# A nanobody against a toxin from Leucobacter insecticola

A phenylalanine on a β-strand is the landmark of this site on a toxin from Leucobacter insecticola. Nonpolar side chains and acidic residues lie nearby. The sequence used here may be just one domain of the toxin.

Target sequence: MSPELHPSARKHYRRDRLDDEAVRYAATHIFNSRPLDDEDDPRRWLMVGSDPAGRLLELVMLIFDDGYEIIIHAMKARPQFIEEL

Starting nanobody: QVQLQESGGGLVQPGGSLRLSCAASGFKSRTYLMGWFRQAPGKEREFVAASFALRGFTNYADSVKGRFTISTDNAKNTVYLQMNSLNSGDTAVYYCAADRYFSRFARSASDFSYWGQGTQVTVSS

Co-folded model of the target and the binder:
């Protein structure tokens, strides 16, 4: 079901006590989304979602025109991003 | 580059239905926050409905819940507002709106950067 996970999305797993299940869940429970910039048609999107334990996670996703989605970054959301909700 | 064009407005009797369309160009509507607002003469622009199709999110003003349905056709890059059980309080110019930034709490006109020109809906007996 969810977006695919690129290995780079796991780089903060130990620090933030994340796993694939939490990240995939957050990717389907998004509160906030905005493009990470690119002039014409950015394909990278910053998203904030919640994991099953209620933690807010910051995700970066590539979203392709054909509908393919892949998560390339995941970590616990920092306070400044939460304030943008 | 980003453009929105509404259609489907008109005159309808109380209890009737209309379906508004908003054709989007210059962006993929499924990754944008899409919304409908309305403005009656002498009043401020009022939130009606919003959707974020990428994640299946929809939200409605209390005054239209159960009567109006926002939906999308991603292949046609078009957003719809199905309006049922219309009454005189629904008479207004209806605007399609969009923004690159999604928040599930977005309900203000200031949350949307892009706007169509509006389509008139008139409910009269």
């Amino acid at each position: 079901m969810s977006p695919e996970l690129h290995p780079s999305a796991r780089k903060h797993y130990r620090r933030d006590r994340l796993d694939d299940e939490a990240v995939r869940y957050a990717a389907t429970h998004i509160f906030n989304s905005r493009p990470l910039d690119d002039e014409d048609d950015p394909r990278r999107w910053l998203m904030v979602g919640s994991d099953p334990a209620g933690r807010l996670l910051e995700l970066v996703m590539l979203i392709f025109d054909d509908g393919y989605e892949i998560i390339i970054h995941a970590m616990k959301a920092r306070p400044q991003f939460i304030e943008e909700l | 580059q980003v453009q929105l064009q509404e259609s489907g407005g008109g005159l309808v009797q109380p209890g009737g239905s209309l379906r508004l369309s908003c054709a989007a160009s210059g962006f993929k509507s499924r990754t944008y926050l899409m919304g409908w607002f309305r403005q009656a003469p002498g009043k401020e622009r009022e939130f009606v409905a919003a959707s974020f199709a990428l994640r299946g999110f929809t939200n409605y003003a209390d005054s239209v819940k159960g009567r109006f349905t926002i939906s999308t056709d991603n292949a046609k890059n078009t957003v719809y507002l199905q309006m049922n059980s219309l009454n005189s309080g629904d008479t207004a110019v209806y605007y399609c709106a969009a923004d690159r930034y999604f928040s599930r709490f977005a309900r203000s006109a200031s949350d949307f950067s892009y706007w169509g020109q509006g389509t008139q809906v008139t409910v009269s007996s």

Residues are numbered sequentially along each chain, with no antibody numbering scheme. All structures and binding outcomes here were estimated by computation, and none was measured.

In the starting model, the nanobody's CDR3 loop ran along the target from Ile30 to Pro35. CDR1 and CDR2 met the target's Trp45, Ile63 and Glu69. Each variant was made from the best design so far and compared with it.

## CDR3 and the target strand from Phe31 to Pro35

Where R100I was made, the binder's predicted affinity fell steeply. The binder's Arg100 had rested on the target's Pro35, close to an acidic stretch of the target. The isoleucine variant could not be placed reliably, so it offered no contacts to compare. A purely nonpolar side chain may suit those surroundings poorly, and the change was dropped.

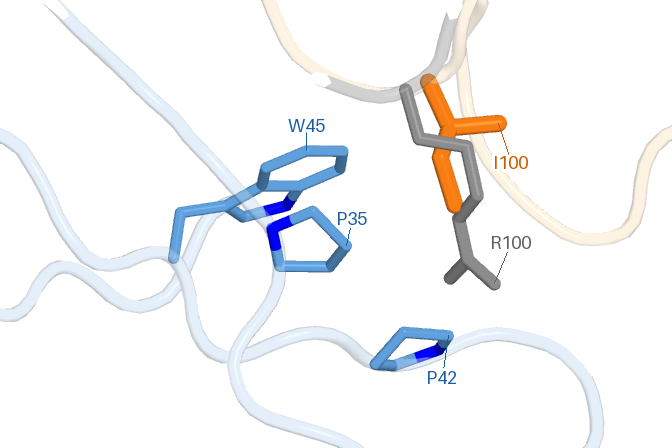
R100I laid onto the earlier pose near the target's Pro35, Pro42 and Trp45, with the old side chain gray, the new one orange and target residues blue. These views use one predicted model apiece and draw its polar contacts as dashes; the text follows the consensus of the predictions, so the two can differ.

The R104I variant was predicted to be beneficial, and it became the best design so far. Both arginine and isoleucine lay against the target's Phe31 and formed a backbone-to-backbone hydrogen bond with it. The contacts alone therefore did not explain the gain. A compact hydrocarbon side chain may simply fit the aromatic ring better than a long, flexible, charged one.

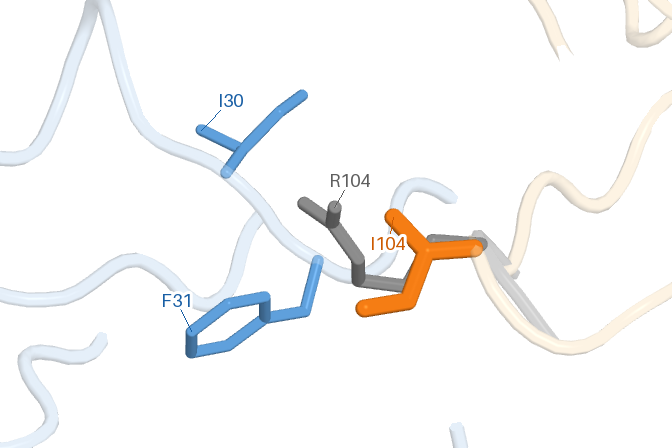
R104I beside the target's Ile30 and Phe31.

With Y101A present, the binder's modelled hold on the target tightened, and the change was kept. The binder's Tyr101 had covered the target's Arg34 and Pro35, whereas alanine only grazed Ser33 and Arg34. The binder's Phe52 also lost its packing with the target's Ser33, but Arg100 gained a hydrogen bond to the backbone of the target's Asp37. Removing the ring may have let the loop settle more favorably.

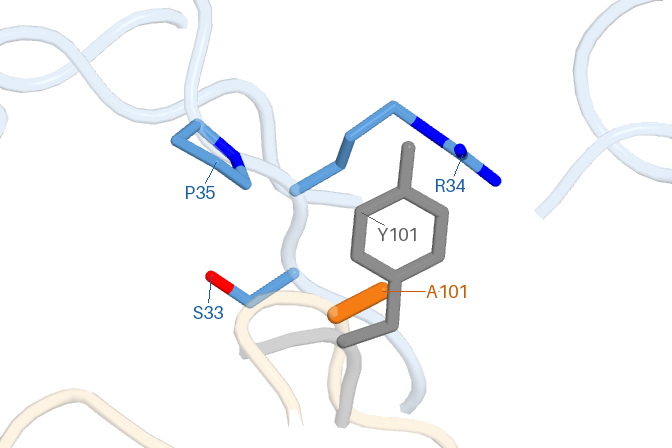
Y101A near the target's Ser33, Arg34 and Pro35.

Under K28H+T31M+A101L+F102N, predicted affinity went down sharply, and the variant was discarded. The binder's Lys28 and Ala101 had made only glancing contact, while Thr31 had leaned on the target's Trp45 and Ile63. The binder's Phe102 had spanned the target from Ile30 to Ser33, with a backbone hydrogen bond to Ser33. Replacing that broad ring with a small polar amide was a plausible cause, but no trustworthy complex emerged and the changes could not be separated.

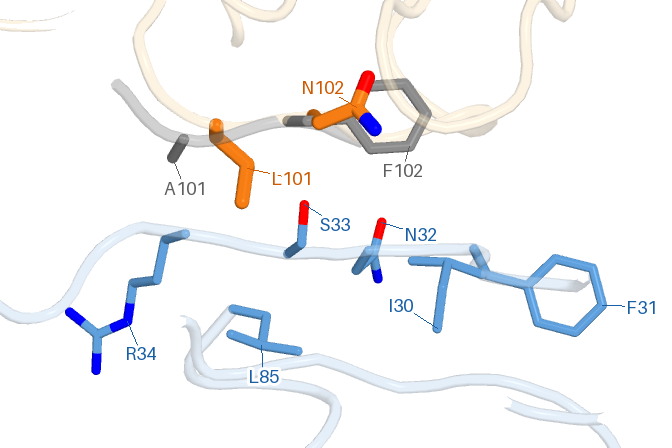
F102N and A101L with the target's Ile30 through Arg34 and Leu85.

Where S29F+R100K+A101R+A109V was introduced, computed affinity climbed, and all four changes were carried forward. Binder positions 29 and 109 had no stable target contact before or after. Lys100 stayed on the target's Pro35 but gave up arginine's salt bridge to Asp38 and its hydrogen bonds to the backbone of Asp37 and Glu39. The new Arg101 lay along the target's Arg34.

CDR1 shifted too. The binder's Lys28 and Arg30 now formed salt bridges with the target's Asp65 and Glu69, respectively. Arg30 lost a hydrogen bond to the backbone of the target's Phe64, and the binder's Tyr32 came away from Trp45. The predicted gain belonged to the set as a whole.

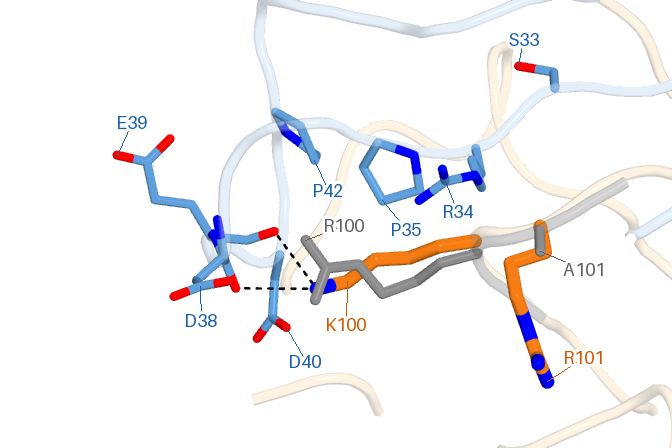
R100K and A101R beside the target's Ser33, Arg34, Pro35 and acidic residues Asp38 to Asp40.

## The nonpolar surface around the target's Ile63 and Ile30

The L54Y variant came out as detrimental in the prediction and was set aside. The binder's Leu54, in CDR2, had rested on the target's Ile63. Tyrosine kept that contact, reached Met47 and Glu69, and hydrogen-bonded to Glu69. The added contacts did not explain the decline, although the larger ring may have crowded a carboxylate already paired with the binder's Arg30 and Arg55.

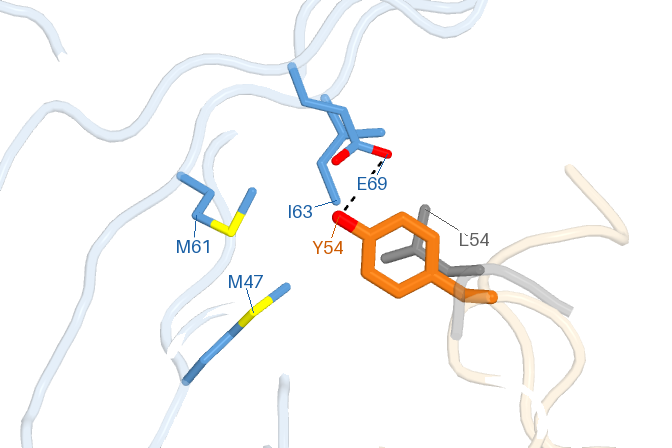
L54Y among the target's Met47, Met61, Ile63 and Glu69.

With I104W in place, the binder's hold was predicted to loosen greatly, so isoleucine stayed. Tryptophan preserved both the packing and the backbone hydrogen bond with the target's Phe31. Farther away, the salt bridge from the binder's Arg30 to the target's Glu69 disappeared. The bulky indole may have shifted the whole binder, suggesting that size mattered here as well as nonpolar character.

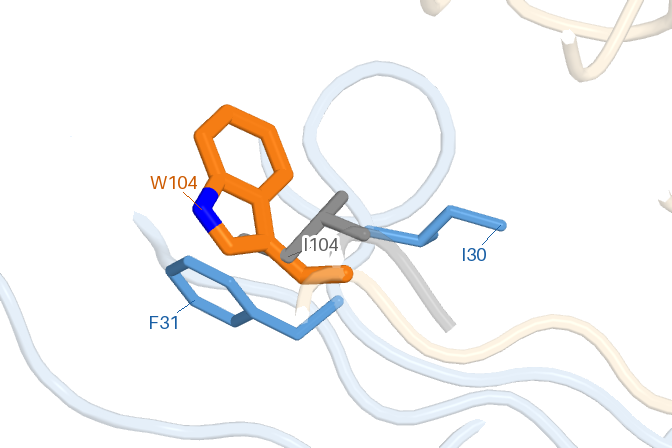
I104W next to the target's Ile30 and Phe31.

Under R55H, computed affinity went down by a wide margin, and arginine was retained. The binder's Arg55 had lain across the target's Thr28 and Ile30, hydrogen-bonded to the backbone of Ala27 and formed a salt bridge with Glu69. Histidine touched Ile30 and Met47 and hydrogen-bonded to Ser33 instead, while the binder's Thr31 lost contact with the target's Ile63. Being shorter and mostly neutral, histidine probably could not replace arginine's combination of reach and charge.

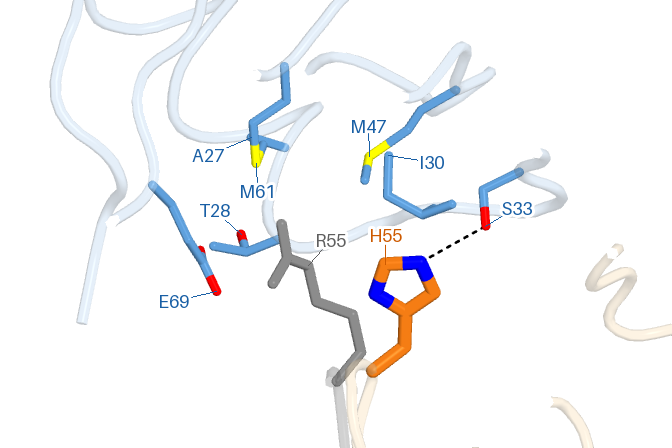
R55H with the target's Ala27, Thr28, Ile30, Ser33, Met47 and Glu69.

Where F27L+R30D+Y32M+I104Y was made, predicted affinity dropped heavily, and none of these changes was kept. The binder's Phe27 and Tyr32 had lacked stable target contacts. R30D put a negative charge where arginine had paired with the target's Glu69, and I104Y put another large ring where isoleucine had met Phe31. Either could have hurt, but the placement of this variant was too uncertain to show what happened.

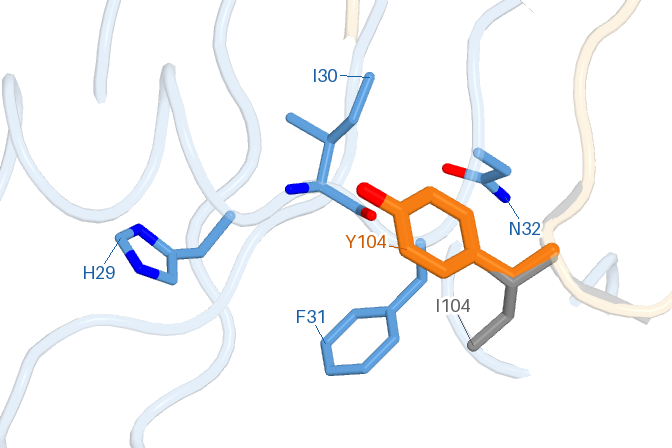
I104Y laid onto the earlier pose, near the target's His29 through Asn32.

## The middle of the strand, from Asn32 to Arg34

The verdict on F102S was a large predicted loss, and the variant was rejected. The binder's Phe102 had stretched over the target's Ile30, Phe31 and Asn32. Serine kept the backbone hydrogen bond with Ser33 but lost all of that packing. Because this change stood alone, it suggested that backbone pairing was insufficient without a side chain covering the neighboring surface.

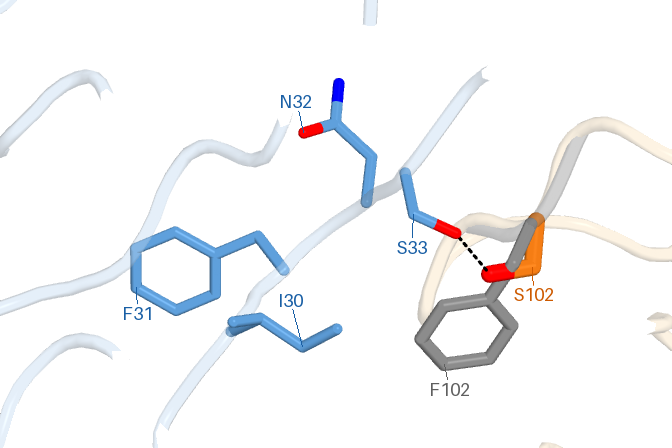
F102S against the target's Ile30, Phe31, Asn32 and Ser33.

With F27L+F52L+L54F+F102L present, the modelled hold weakened severely, and the set was dropped. The binder's Phe27 had made no lasting target contact, Phe52 had only brushed the target's Ile30 and Ser33, and Leu54 had sat on Ile63. Leucine at 102 kept nonpolar character but lacked phenylalanine's flat face, while position 54 again received a ring. No dependable binding geometry was found, so the cause remained open.

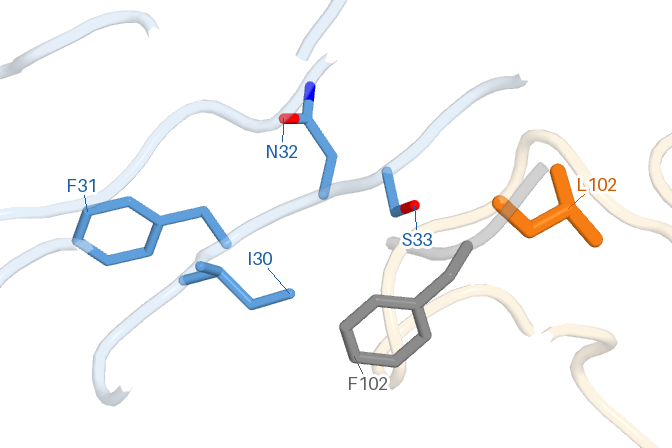
F102L laid onto the earlier pose, beside the target's Ile30 through Ser33.

Under R101G, expected affinity went down, and the binder kept Arg101. Arginine had lain along the target's Arg34, whereas glycine scarcely reached Ser33 and Arg34. The salt bridges from the binder's Lys28 and Arg30 to the target's Asp65 and Glu69 also vanished. Since alanine had earlier improved on tyrosine, size alone was a poor explanation, and glycine's flexibility may have unsettled the loop.

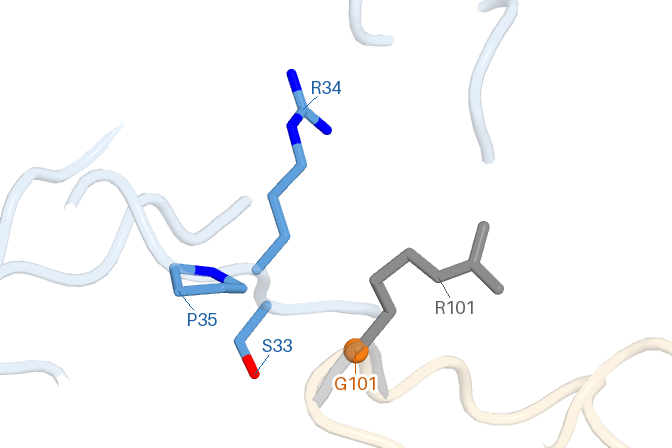
R101G near the target's Ser33, Arg34 and Pro35.

## The acidic edges near the target's Asp65 and Asp38

Where K28H was made alone, predicted affinity was essentially preserved, and the best design so far stayed as it was. The binder's Lys28 had touched the target's Asp65 and formed a salt bridge with it. Histidine kept the contact and hydrogen-bonded to the backbone of Asp65 instead. Either polar interaction apparently served at this edge.

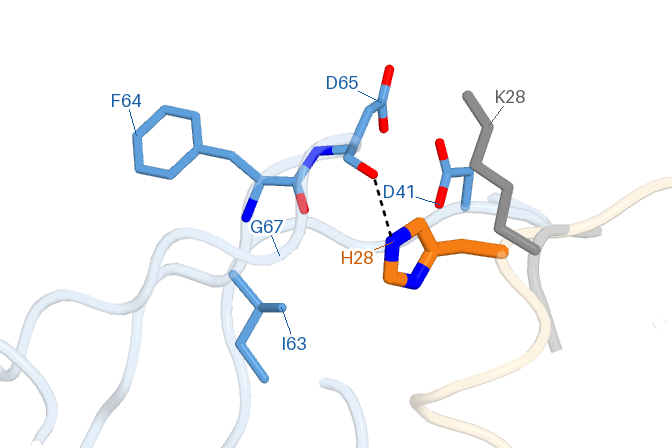
K28H beside the target's Asp65, with Asp41, Ile63, Phe64 and Gly67 also drawn.

The K100T variant was computed to be inconsequential and was not adopted. Threonine rested on the target's Pro35 as lysine had, and the loss of the salt bridge between the binder's Arg30 and the target's Glu69 carried no evident cost. Position 100 thus did not seem to need a positive charge. Threonine's hydroxyl might explain why it fared better than isoleucine, though the two were tried in different backgrounds.

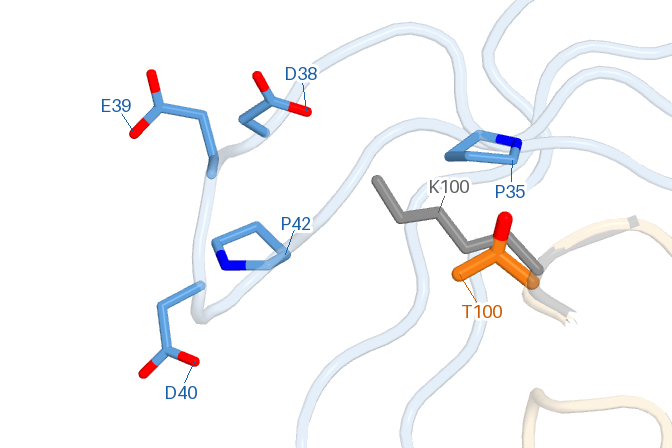
K100T near the target's Pro35, Asp38, Glu39, Asp40 and Pro42.

With G26N+K100V+F102G+I104A present, the predicted hold loosened drastically, and the variant was discarded. Binder position 26 stayed clear of the target, while Val100 touched Trp45 as well as Pro35. Gly102 and Ala104 kept their backbone hydrogen bonds to the target's Ser33 and Phe31, and Gly102 added another to Ser33. Ala104 still met Phe31, now joined by the binder's Phe105. The packing of Phe102 was gone, however, which echoed F102S without clearing the other changes.

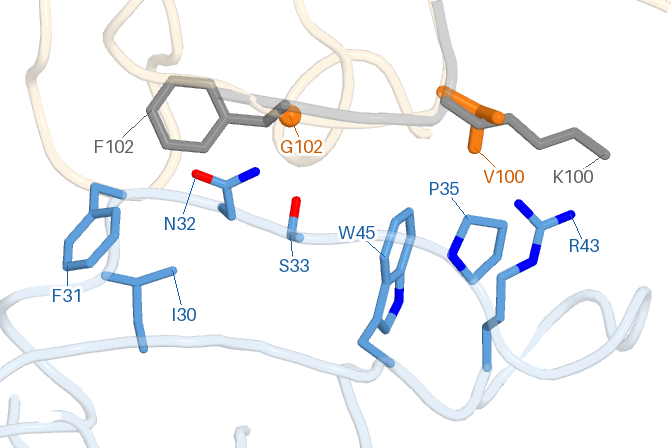
F102G and K100V with the target's Ile30 through Ser33, Pro35, Arg43 and Trp45.

Under K28R+R30K+T31I+Y32D, modelled affinity went down steeply, and CDR1 was left as it had been. The first two changes preserved the positive charges that had faced the target's Asp65 and Glu69. T31I enlarged the side chain that had met Trp45 and Ile63, and Y32D added an acid at a position with no stable target contact. The complex could not be modelled with confidence, so contacts gave no explanation.

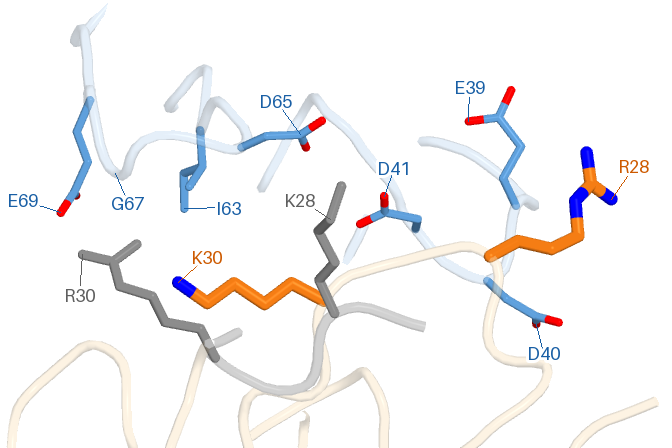
K28R and R30K laid onto the earlier pose, near target residues including Asp41, Ile63, Asp65 and Glu69.

Where K28D+F52I+L54W+K100R was made, predicted affinity plunged, and this set was also dropped. K28D reversed the binder's charge facing the target's Asp65, and L54W put a very large ring where leucine had met Ile63. F52I altered a marginal contact, while K100R restored the starting residue beside the target's Pro35. Repulsion and crowding were both plausible, but without a credible complex neither could be singled out.

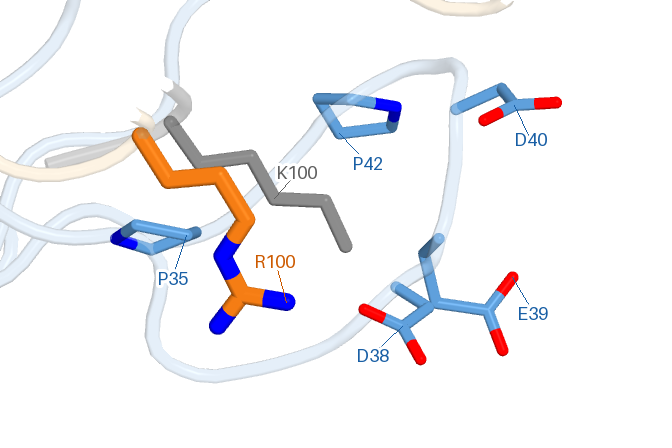
K100R beside the target's Pro35, Asp38, Glu39, Asp40 and Pro42.

## The whole interface

The best design overall carried S29F+R100K+Y101R+R104I+A109V relative to the start. It was predicted to bind far better than the starting nanobody, and its interface was modelled with confidence.

Final nanobody: QVQLQESGGGLVQPGGSLRLSCAASGFKFRTYLMGWFRQAPGKEREFVAASFALRGFTNYADSVKGRFTISTDNAKNTVYLQMNSLNSGDTAVYYCAADKRFSIFARSVSDFSYWGQGTQVTVSS

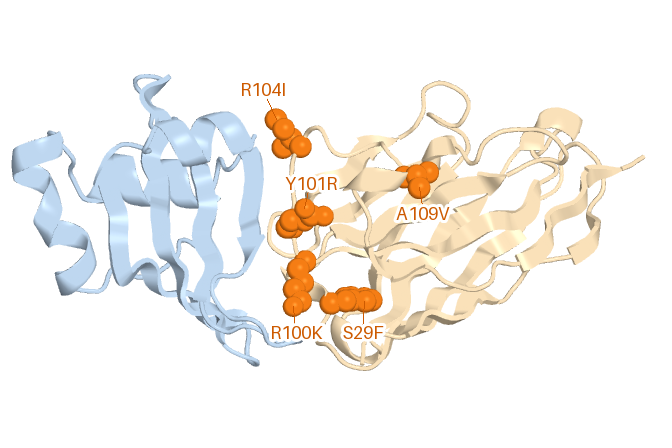
The final complex, with the target pale blue, the binder pale orange and the side chains that differ from the start as orange spheres.

## What this target wants from a binder

The predictions favored a CDR3 that paired its backbone with the target's Phe31 and Ser33 and covered the adjoining surface. That meant phenylalanine at binder position 102 and a medium-sized aliphatic residue, isoleucine, at 104. In CDR2, they favored the long, charged Arg55 reaching the target's Ala27 and Glu69, and the modest Leu54 on Ile63.

The edges looked more tolerant. Lysine or threonine served at binder position 100, and lysine or histidine at 28. At 101, alanine beat tyrosine, and arginine beat glycine in a later background. The binder's Arg30 and Thr31 also contacted the target, but neither was changed alone.

The predictions argued against a small residue at 102, histidine at 55, tryptophan at 104, tyrosine at 54, glycine at 101 and isoleucine at 100. Acids facing the target's Asp65 or Glu69 also looked unfavorable, although they were tried only alongside other changes.